Replacements in a minibinder against a Lactobacillales methyltransferase

The target was a SAM-dependent methyltransferase related to tRNA (uracil-5-)-methyltransferase, from Lactobacillales.

Target sequence: MDISGDEDLIDAYCGVGTIGFAFAKKVKSVRGMDIIPEAIEDAKANAKRMGLSNTHYEAGKAEEIIPKWYQEGYRADALVVDPPRTGLDEKLLKTILDYKPAKMVYVSCNVSTLARDLVELSKAYKVEYIQSVDMFPHTARTEAVVKLSKK

Starting binder sequence: DPPDYKRMERILEKYLQKMLKGGRMKAKNAQKFVKALALFVEFAEKADYSEEAFEKLEKAFEGVGQ

In silico complex, binder last:
Amino acid sequence: MDISGDEDLIDAYCGVGTIGFAFAKKVKSVRGMDIIPEAIEDAKANAKRMGLSNTHYEAGKAEEIIPKWYQEGYRADALVVDPPRTGLDEKLLKTILDYKPAKMVYVSCNVSTLARDLVELSKAYKVEYIQSVDMFPHTARTEAVVKLSKK
Amino acid sequence: DPPDYKRMERILEKYLQKMLKGGRMKAKNAQKFVKALALFVEFAEKADYSEEAFEKLEKAFEGVGQ
Repeated sequence: MDISGDEDLIDAYCGVGTIGFAFAKKVKSVRGMDIIPEAIEDAKANAKRMGLSNTHYEAGKAEEIIPKWYQEGYRADALVVDPPRTGLDEKLLKTILDYKPAKMVYVSCNVSTLARDLVELSKAYKVEYIQSVDMFPHTARTEAVVKLSKK
Repeated sequence: DPPDYKRMERILEKYLQKMLKGGRMKAKNAQKFVKALALFVEFAEKADYSEEAFEKLEKAFEGVGQ
């Protein structure tokens, strides 16, 4: 994923923080959020165990937390989303289109919700590439990663 | 999900797997793939599951990677 050492990253639907941790040494900071409080407590514990000093995690809805962080002066250069099978929440999608982080990575587990979300995102973003990730080797389902850049 | 929607979804999955078998869809092919996805979204929103809609969808996906 194309992230530089001077960029701030938001990891939406971060779960226990795995995706954000992969970038933590390569970016200025990582902030993650997830609606599941227990996942956020695990993310904090994992970051502490890994000795990461540039991470911040909050439990809550991405469409409420992202505007709050922007108001506080934290502006994401990159946004990573790994939504559930139902895809991006409609309010989060609107928030993304309003705030337009320069780069996005969309990790998908459901082709039909990916299609819906990409059609909307493509109104403001250019799709740079799509690649596969085989996360379920015993199924025919394809997992996809989509890189987008602001038009 | 209705059975016709599931059939259309399986077409998406089939072509996604096919297109990604060799790795990454770069920007040109990725943009074509997104346009084919837009037809899926349109037909699903209109509940247009005619054979004509399926044929248009498959033709759009067949054009990706040309």

All structures and binding effects were computed, not measured, and may be mistaken.

1. The replacement p.Ala44Val scored above the starting design and gave the new incumbent. Position 44, in binder helix 2, made no steady contact with the target as either alanine or valine, although binder Glu13 gained packing against target Val111. The larger side chain may have acted indirectly, through the binder's own packing.

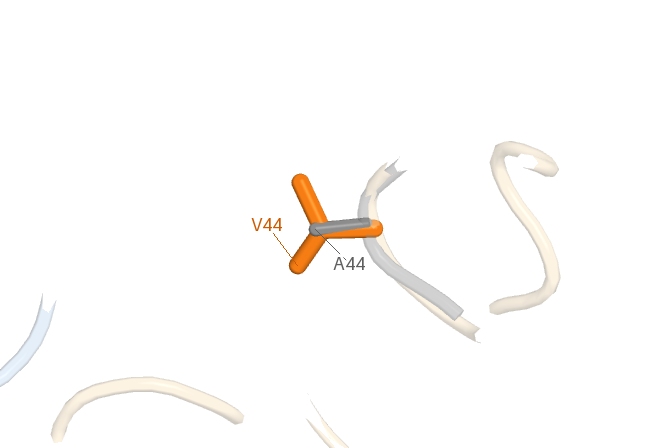
Close-up of p.Ala44Val, with the old side chain gray and the new one orange; target residues, blue in other close-ups, are too distant to appear. The close-ups each come from a single predicted structure, whose polar contacts are dashed; only those that persist from model to model count as bonds in the text.

2. With p.Gln31Ala, computed binding went down sharply, and the incumbent was kept. In binder helix 2, Gln31 had only grazed target Lys126 and Val127, and alanine made no lasting contact. So light a contact hardly explained so large a loss, but glutamine appeared to matter at this edge of the interface.

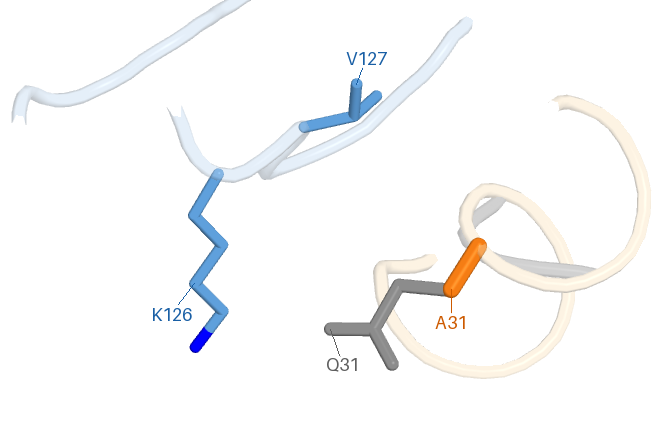
The p.Gln31Ala replacement beside target Lys126 and Val127.

3. The p.Glu52Ala variant scored about level with the incumbent and was not retained. Neither residue at this helix 3 position engaged the target, which suggested that the negative charge there was dispensable.

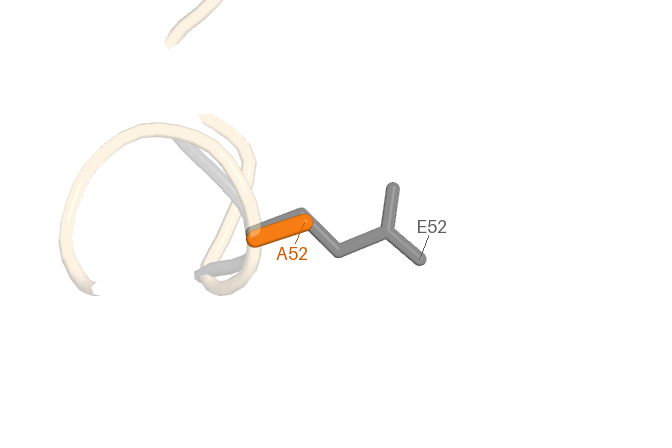
The site of p.Glu52Ala, with no target residue near enough to be drawn.

4. Together, p.Leu12Val, p.Arg24Pro and p.Ala36Val left the modelled interaction essentially unchanged, and none was carried forward. In binder helix 1, Val12 lay against target Val111 as leucine had. Loop residue Pro24 still rested on target Gln131 but lacked arginine's hydrogen bond to it and packing against target Tyr129. Position 36 in helix 2 stayed out of contact. Binder Glu9 and Leu16 also lost packing against target Ser112 and Val111, respectively, so these contacts were perhaps minor or their loss was offset.

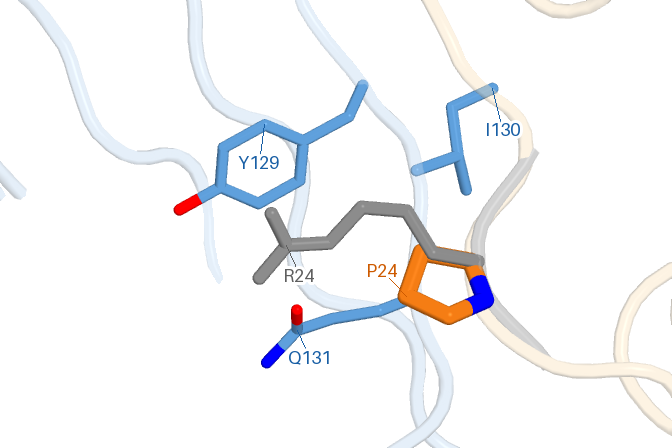
The p.Arg24Pro replacement with target Tyr129, Ile130 and Gln131.

5. A variant carrying p.Tyr5Phe, p.Leu12Val and p.Ser50Thr was superior by the score and became the incumbent. Without tyrosine's hydroxyl, Phe5 in binder helix 1 lost the hydrogen bond to target Ser112 and merely brushed it. Val12 kept leucine's contact with target Val111, while loop position 50 remained off the interface. Binder Glu9 shifted its packing from target Ser112 to Val111, and binder Leu16 and Phe33 ceased to pack against target Val111 and Ile130, respectively. These changes did not readily explain the gain, and no single replacement could be credited.

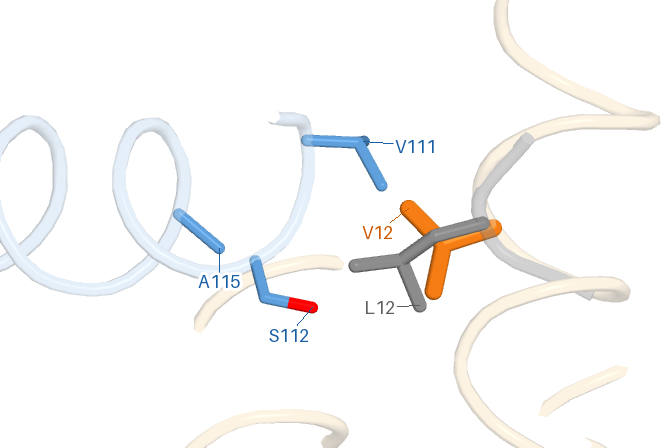
The p.Leu12Val replacement near target Val111, Ser112 and Ala115.

6. The combination of p.Glu9Ser, p.Arg24Trp and p.Ala27Asn scored far below the incumbent and was dropped. Its bound position could not be modelled reliably, so only the old contacts were known. Binder Glu9 in helix 1 had hydrogen-bonded to target Ser112, loop residue Arg24 to target Gln131, and Ala27 in helix 2, backbone to backbone, to target Glu128. Serine may have been too short to substitute for glutamate, or the other new side chains may have fitted poorly along the target strand.

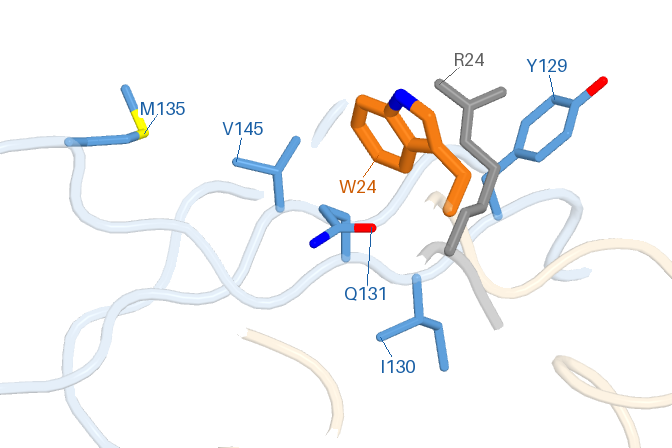
The p.Arg24Trp replacement with target Tyr129, Ile130, Gln131, Met135 and Val145.

7. Computed binding hardly moved with p.Phe40Tyr, and the incumbent stood. The aromatic ring in binder helix 2 still lay against target Ser112 and Ala115, and the added hydroxyl formed a hydrogen bond to Ser112. That bond may only have repaid the cost of removing water from the polar groups.

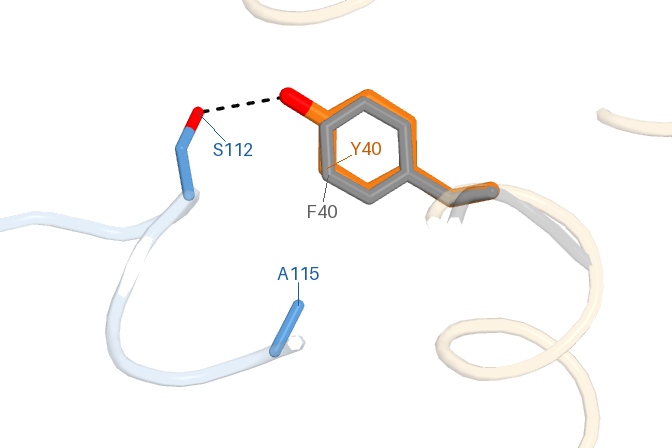
The p.Phe40Tyr replacement beside target Ser112 and Ala115.

8. The variant with p.Phe5Trp, p.Glu9Ala and p.Phe40Val was expected to be a much weaker binder and was set aside. No dependable complex emerged. Binder Phe5 and Glu9 in helix 1 and Phe40 in helix 2 had all bordered target Ser112. Alanine could not supply glutamate's side-chain hydrogen bond, valine offered less surface than phenylalanine, and tryptophan added bulk. Any of these might have spoiled the fit around the target helix.

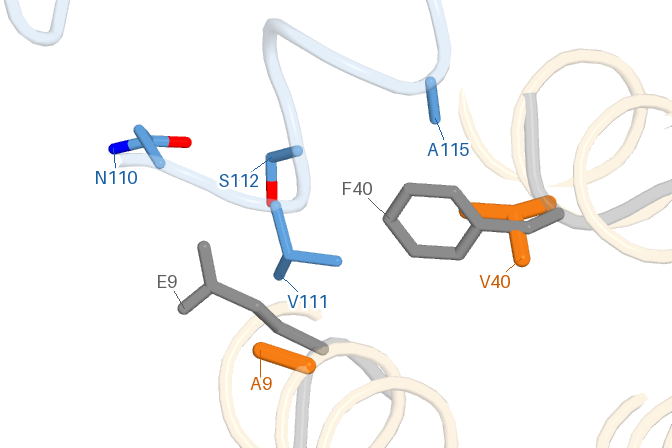
The p.Glu9Ala and p.Phe40Val replacements, laid onto the earlier design's pose, with target Asn110, Val111, Ser112 and Ala115.

9. Combining p.Arg24Glu, p.Gln31Ile and p.Val34Ala produced a variant far inferior by the score, which was discarded. Its placement on the target was uncertain. The binder loop had undergone a charge reversal where Arg24 formerly met target Tyr129 and Gln131. Helix 2 had lost both the polar Gln31 and the valine that rested on target Val127. Reduced hydrophobic contact was a plausible contributor, but the effects could not be separated.

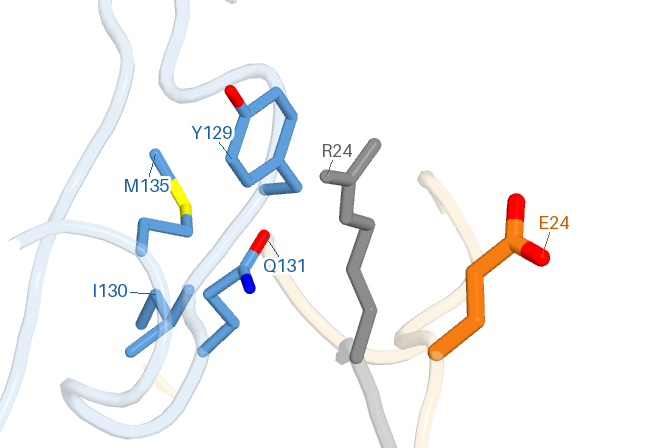
The p.Arg24Glu replacement, superimposed on the earlier design's pose, with target Tyr129, Ile130, Gln131 and Met135.

10. After p.Gln31Asp, p.Phe40Tyr and p.Glu42Ser, the modelled interaction got weaker, and the incumbent remained. All three lay in binder helix 2. Asp31 lost glutamine's faint contact with target Lys126 and Val127. Tyr40 hydrogen-bonded to target Ser112 instead of packing against it, and kept target Ala115. Position 42 made no steady contact either way, and binder Phe33 regained packing against target Ile130. Because p.Phe40Tyr alone had been neutral and p.Gln31Ala costly, position 31 was the likeliest cause, though it was not isolated here.

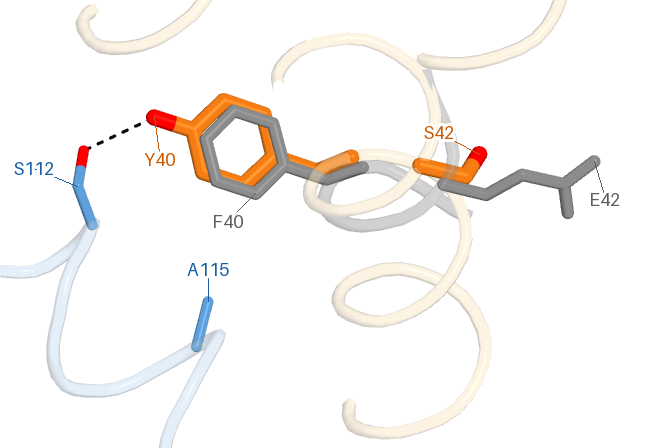
The p.Phe40Tyr and p.Glu42Ser replacements with target Ser112 and Ala115.

11. On its own, p.Phe33Leu scored far below the incumbent and was not adopted. Leucine in binder helix 2 packed against target Ile130, which phenylalanine had only skimmed. Binder Leu16 also regained target Val111, and binder Leu20 gained a backbone hydrogen bond to target Ser132. The added contacts did not account for the decline; the aromatic ring may have been needed to support the binder's own fold.

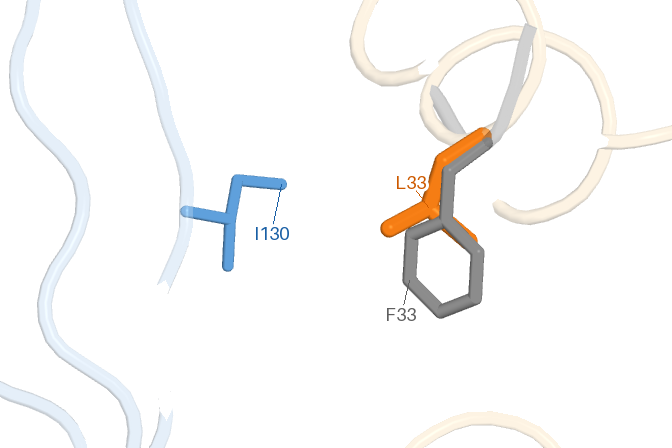
The p.Phe33Leu replacement next to target Ile130.

12. With p.Ala27Glu, p.Ala30Tyr and p.Val41Trp, computed binding went down steeply, leaving the incumbent in place. In binder helix 2, Glu27 met target Lys126 but lost alanine's packing and backbone hydrogen bond with target Glu128. Tyr30 extended alanine's contacts with target Tyr129 and Ile130 to Val127 and Glu128, and Trp41 lay on target Arg116 instead of Ala115. Binder Met19 and Phe33 gained packing against target Ile130, as did binder Val34 against target Leu118. However, binder Arg24 lost target Gln131, and binder Met25 lost its backbone pairing with target Ile130. The extra bulk probably displaced the loop from the target strand.

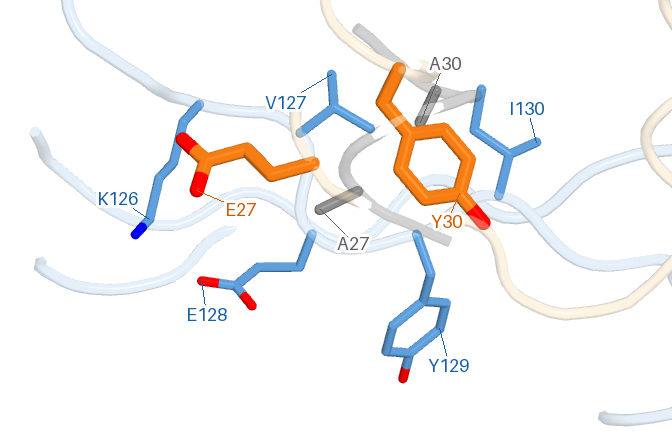
The p.Ala30Tyr and p.Ala27Glu replacements along target Lys126 through Ile130.

13. The set p.Glu9Gln, p.Phe33Leu and p.Phe40Asn was greatly inferior by the score and was not kept. No trustworthy bound arrangement was obtained. Helix 1 had lost a charge beside target Ser112, and in helix 2 a small polar amide replaced the ring that had covered target Ser112 and Ala115. Since p.Phe33Leu had been very costly alone, the result said little about the other replacements.

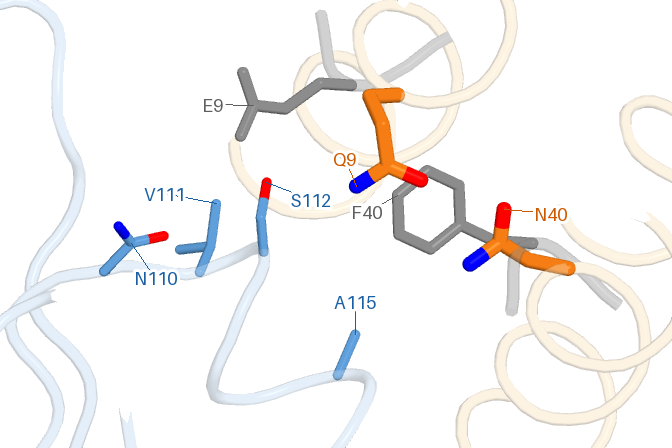
The p.Glu9Gln and p.Phe40Asn replacements with target Asn110, Val111, Ser112 and Ala115.

14. A variant bearing p.Phe5Leu, p.Glu13Gln and p.Lys26Gln was expected to be a weaker binder, so the incumbent was retained. In binder helix 1, Leu5 lost the ring's slight contact with target Ser112, while Gln13 kept the packing against target Val111. Loop residue Gln26, like lysine, grazed target Glu128 and Tyr129. Binder Glu9 gained packing against target Ser112, and binder Gly23 a backbone hydrogen bond with target Ser132. The contacts left the loss unexplained, although removing two charges might have contributed.

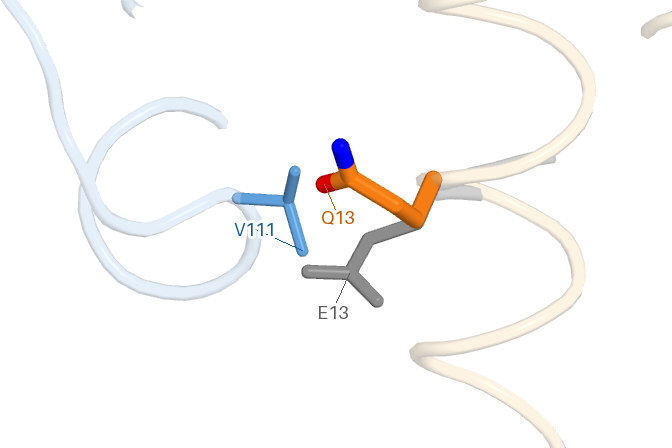
The p.Glu13Gln replacement beside target Val111.

15. The replacements p.Lys6Leu, p.Arg24Pro and p.Asn29Gln scored on a par with the incumbent and were not taken up. Positions 6 in helix 1 and 29 in helix 2 had no stable target contact before or after. Binder Pro24 again kept only the packing against target Gln131, and binder Ala27 lost packing against target Glu128. As in variant 4, arginine's hydrogen bond appeared dispensable, perhaps because proline suited the loop's shape.

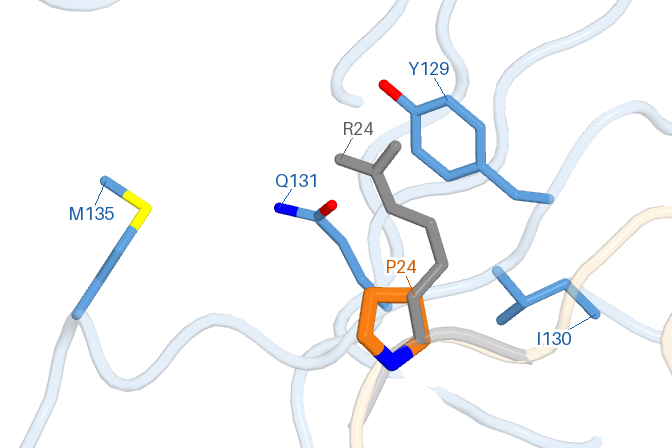
The p.Arg24Pro replacement among target Tyr129, Ile130, Gln131 and Met135.

16. With p.Arg10Ser, p.Met19Leu and p.Lys56Arg, the modelled interaction got stronger, and this variant became the incumbent. Positions 10 and 19 in helix 1 and 56 in helix 3 made no steady target contact in either form. Binder Phe33 now packed against target Ile130, but had also done so in variants 10 and 12. An indirect effect on the binder's fold was plausible, with no replacement individually identifiable as the cause.

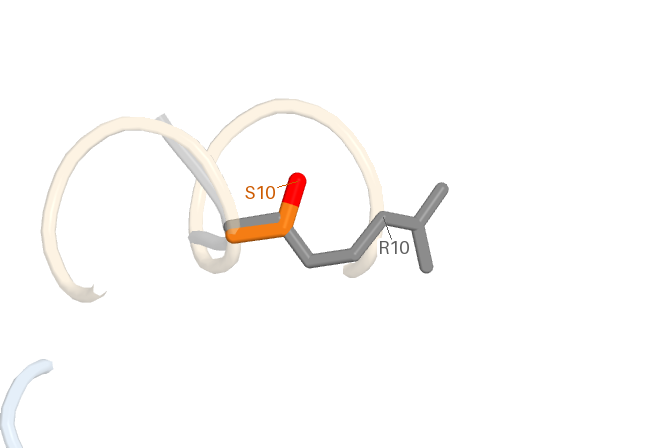
The site of p.Arg10Ser, with no target residue within drawing distance.

Variant 16 was the best design overall and scored far above the start, with a confidently predicted interface. It carried p.Tyr5Phe, p.Arg10Ser, p.Leu12Val, p.Met19Leu, p.Ala44Val, p.Ser50Thr and p.Lys56Arg.

Final binder sequence: DPPDFKRMESIVEKYLQKLLKGGRMKAKNAQKFVKALALFVEFVEKADYTEEAFERLEKAFEGVGQ

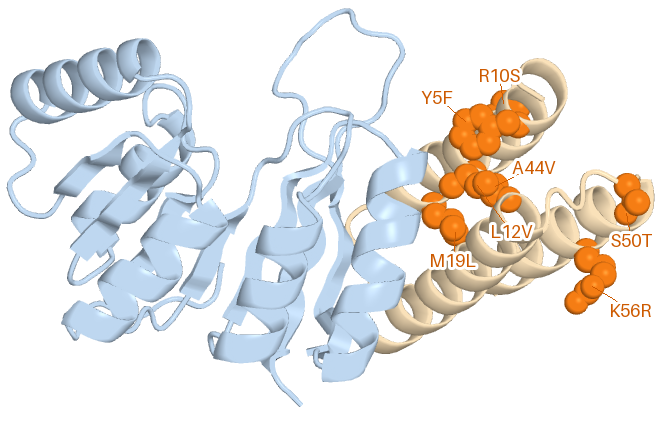
The whole final complex, with the target pale blue, the binder pale orange and side chains that differ from the start as orange spheres.

The predictions favored a binder that covered two neighboring target surfaces. On the target helix, binder Glu9, Val12 and Glu13 packed against Val111, with Glu9 hydrogen-bonding to target Ser112, while the binder's hydrophobic Leu37, Phe40 and Val41 covered target Ala115. Position 12 accepted leucine or valine, and position 40 phenylalanine or tyrosine. Nearby, binder Glu13 and Gln17 supplied hydrogen bonds to target Thr142, against which binder Leu16 also rested.

Along the target strand, the favored designs paired the backbones of binder Met25 and Ala27 with target Ile130 and Glu128. The binder's nonpolar Leu20, Met25, Ala30 and Phe33 surrounded target Ile130, and binder Val34 met target Leu118 and Val127. Single replacements argued most clearly for keeping Gln31 and the aromatic Phe33, and for valine over alanine at position 44. Combined replacements argued, less certainly, for arginine or proline at 24, and against bulk at 27, 30 and 41, smaller side chains at 34 and 40, or removal of Glu9. Extra contacts alone did not reliably raise computed binding; the predicted gains came with mostly conservative replacements, largely outside the interface.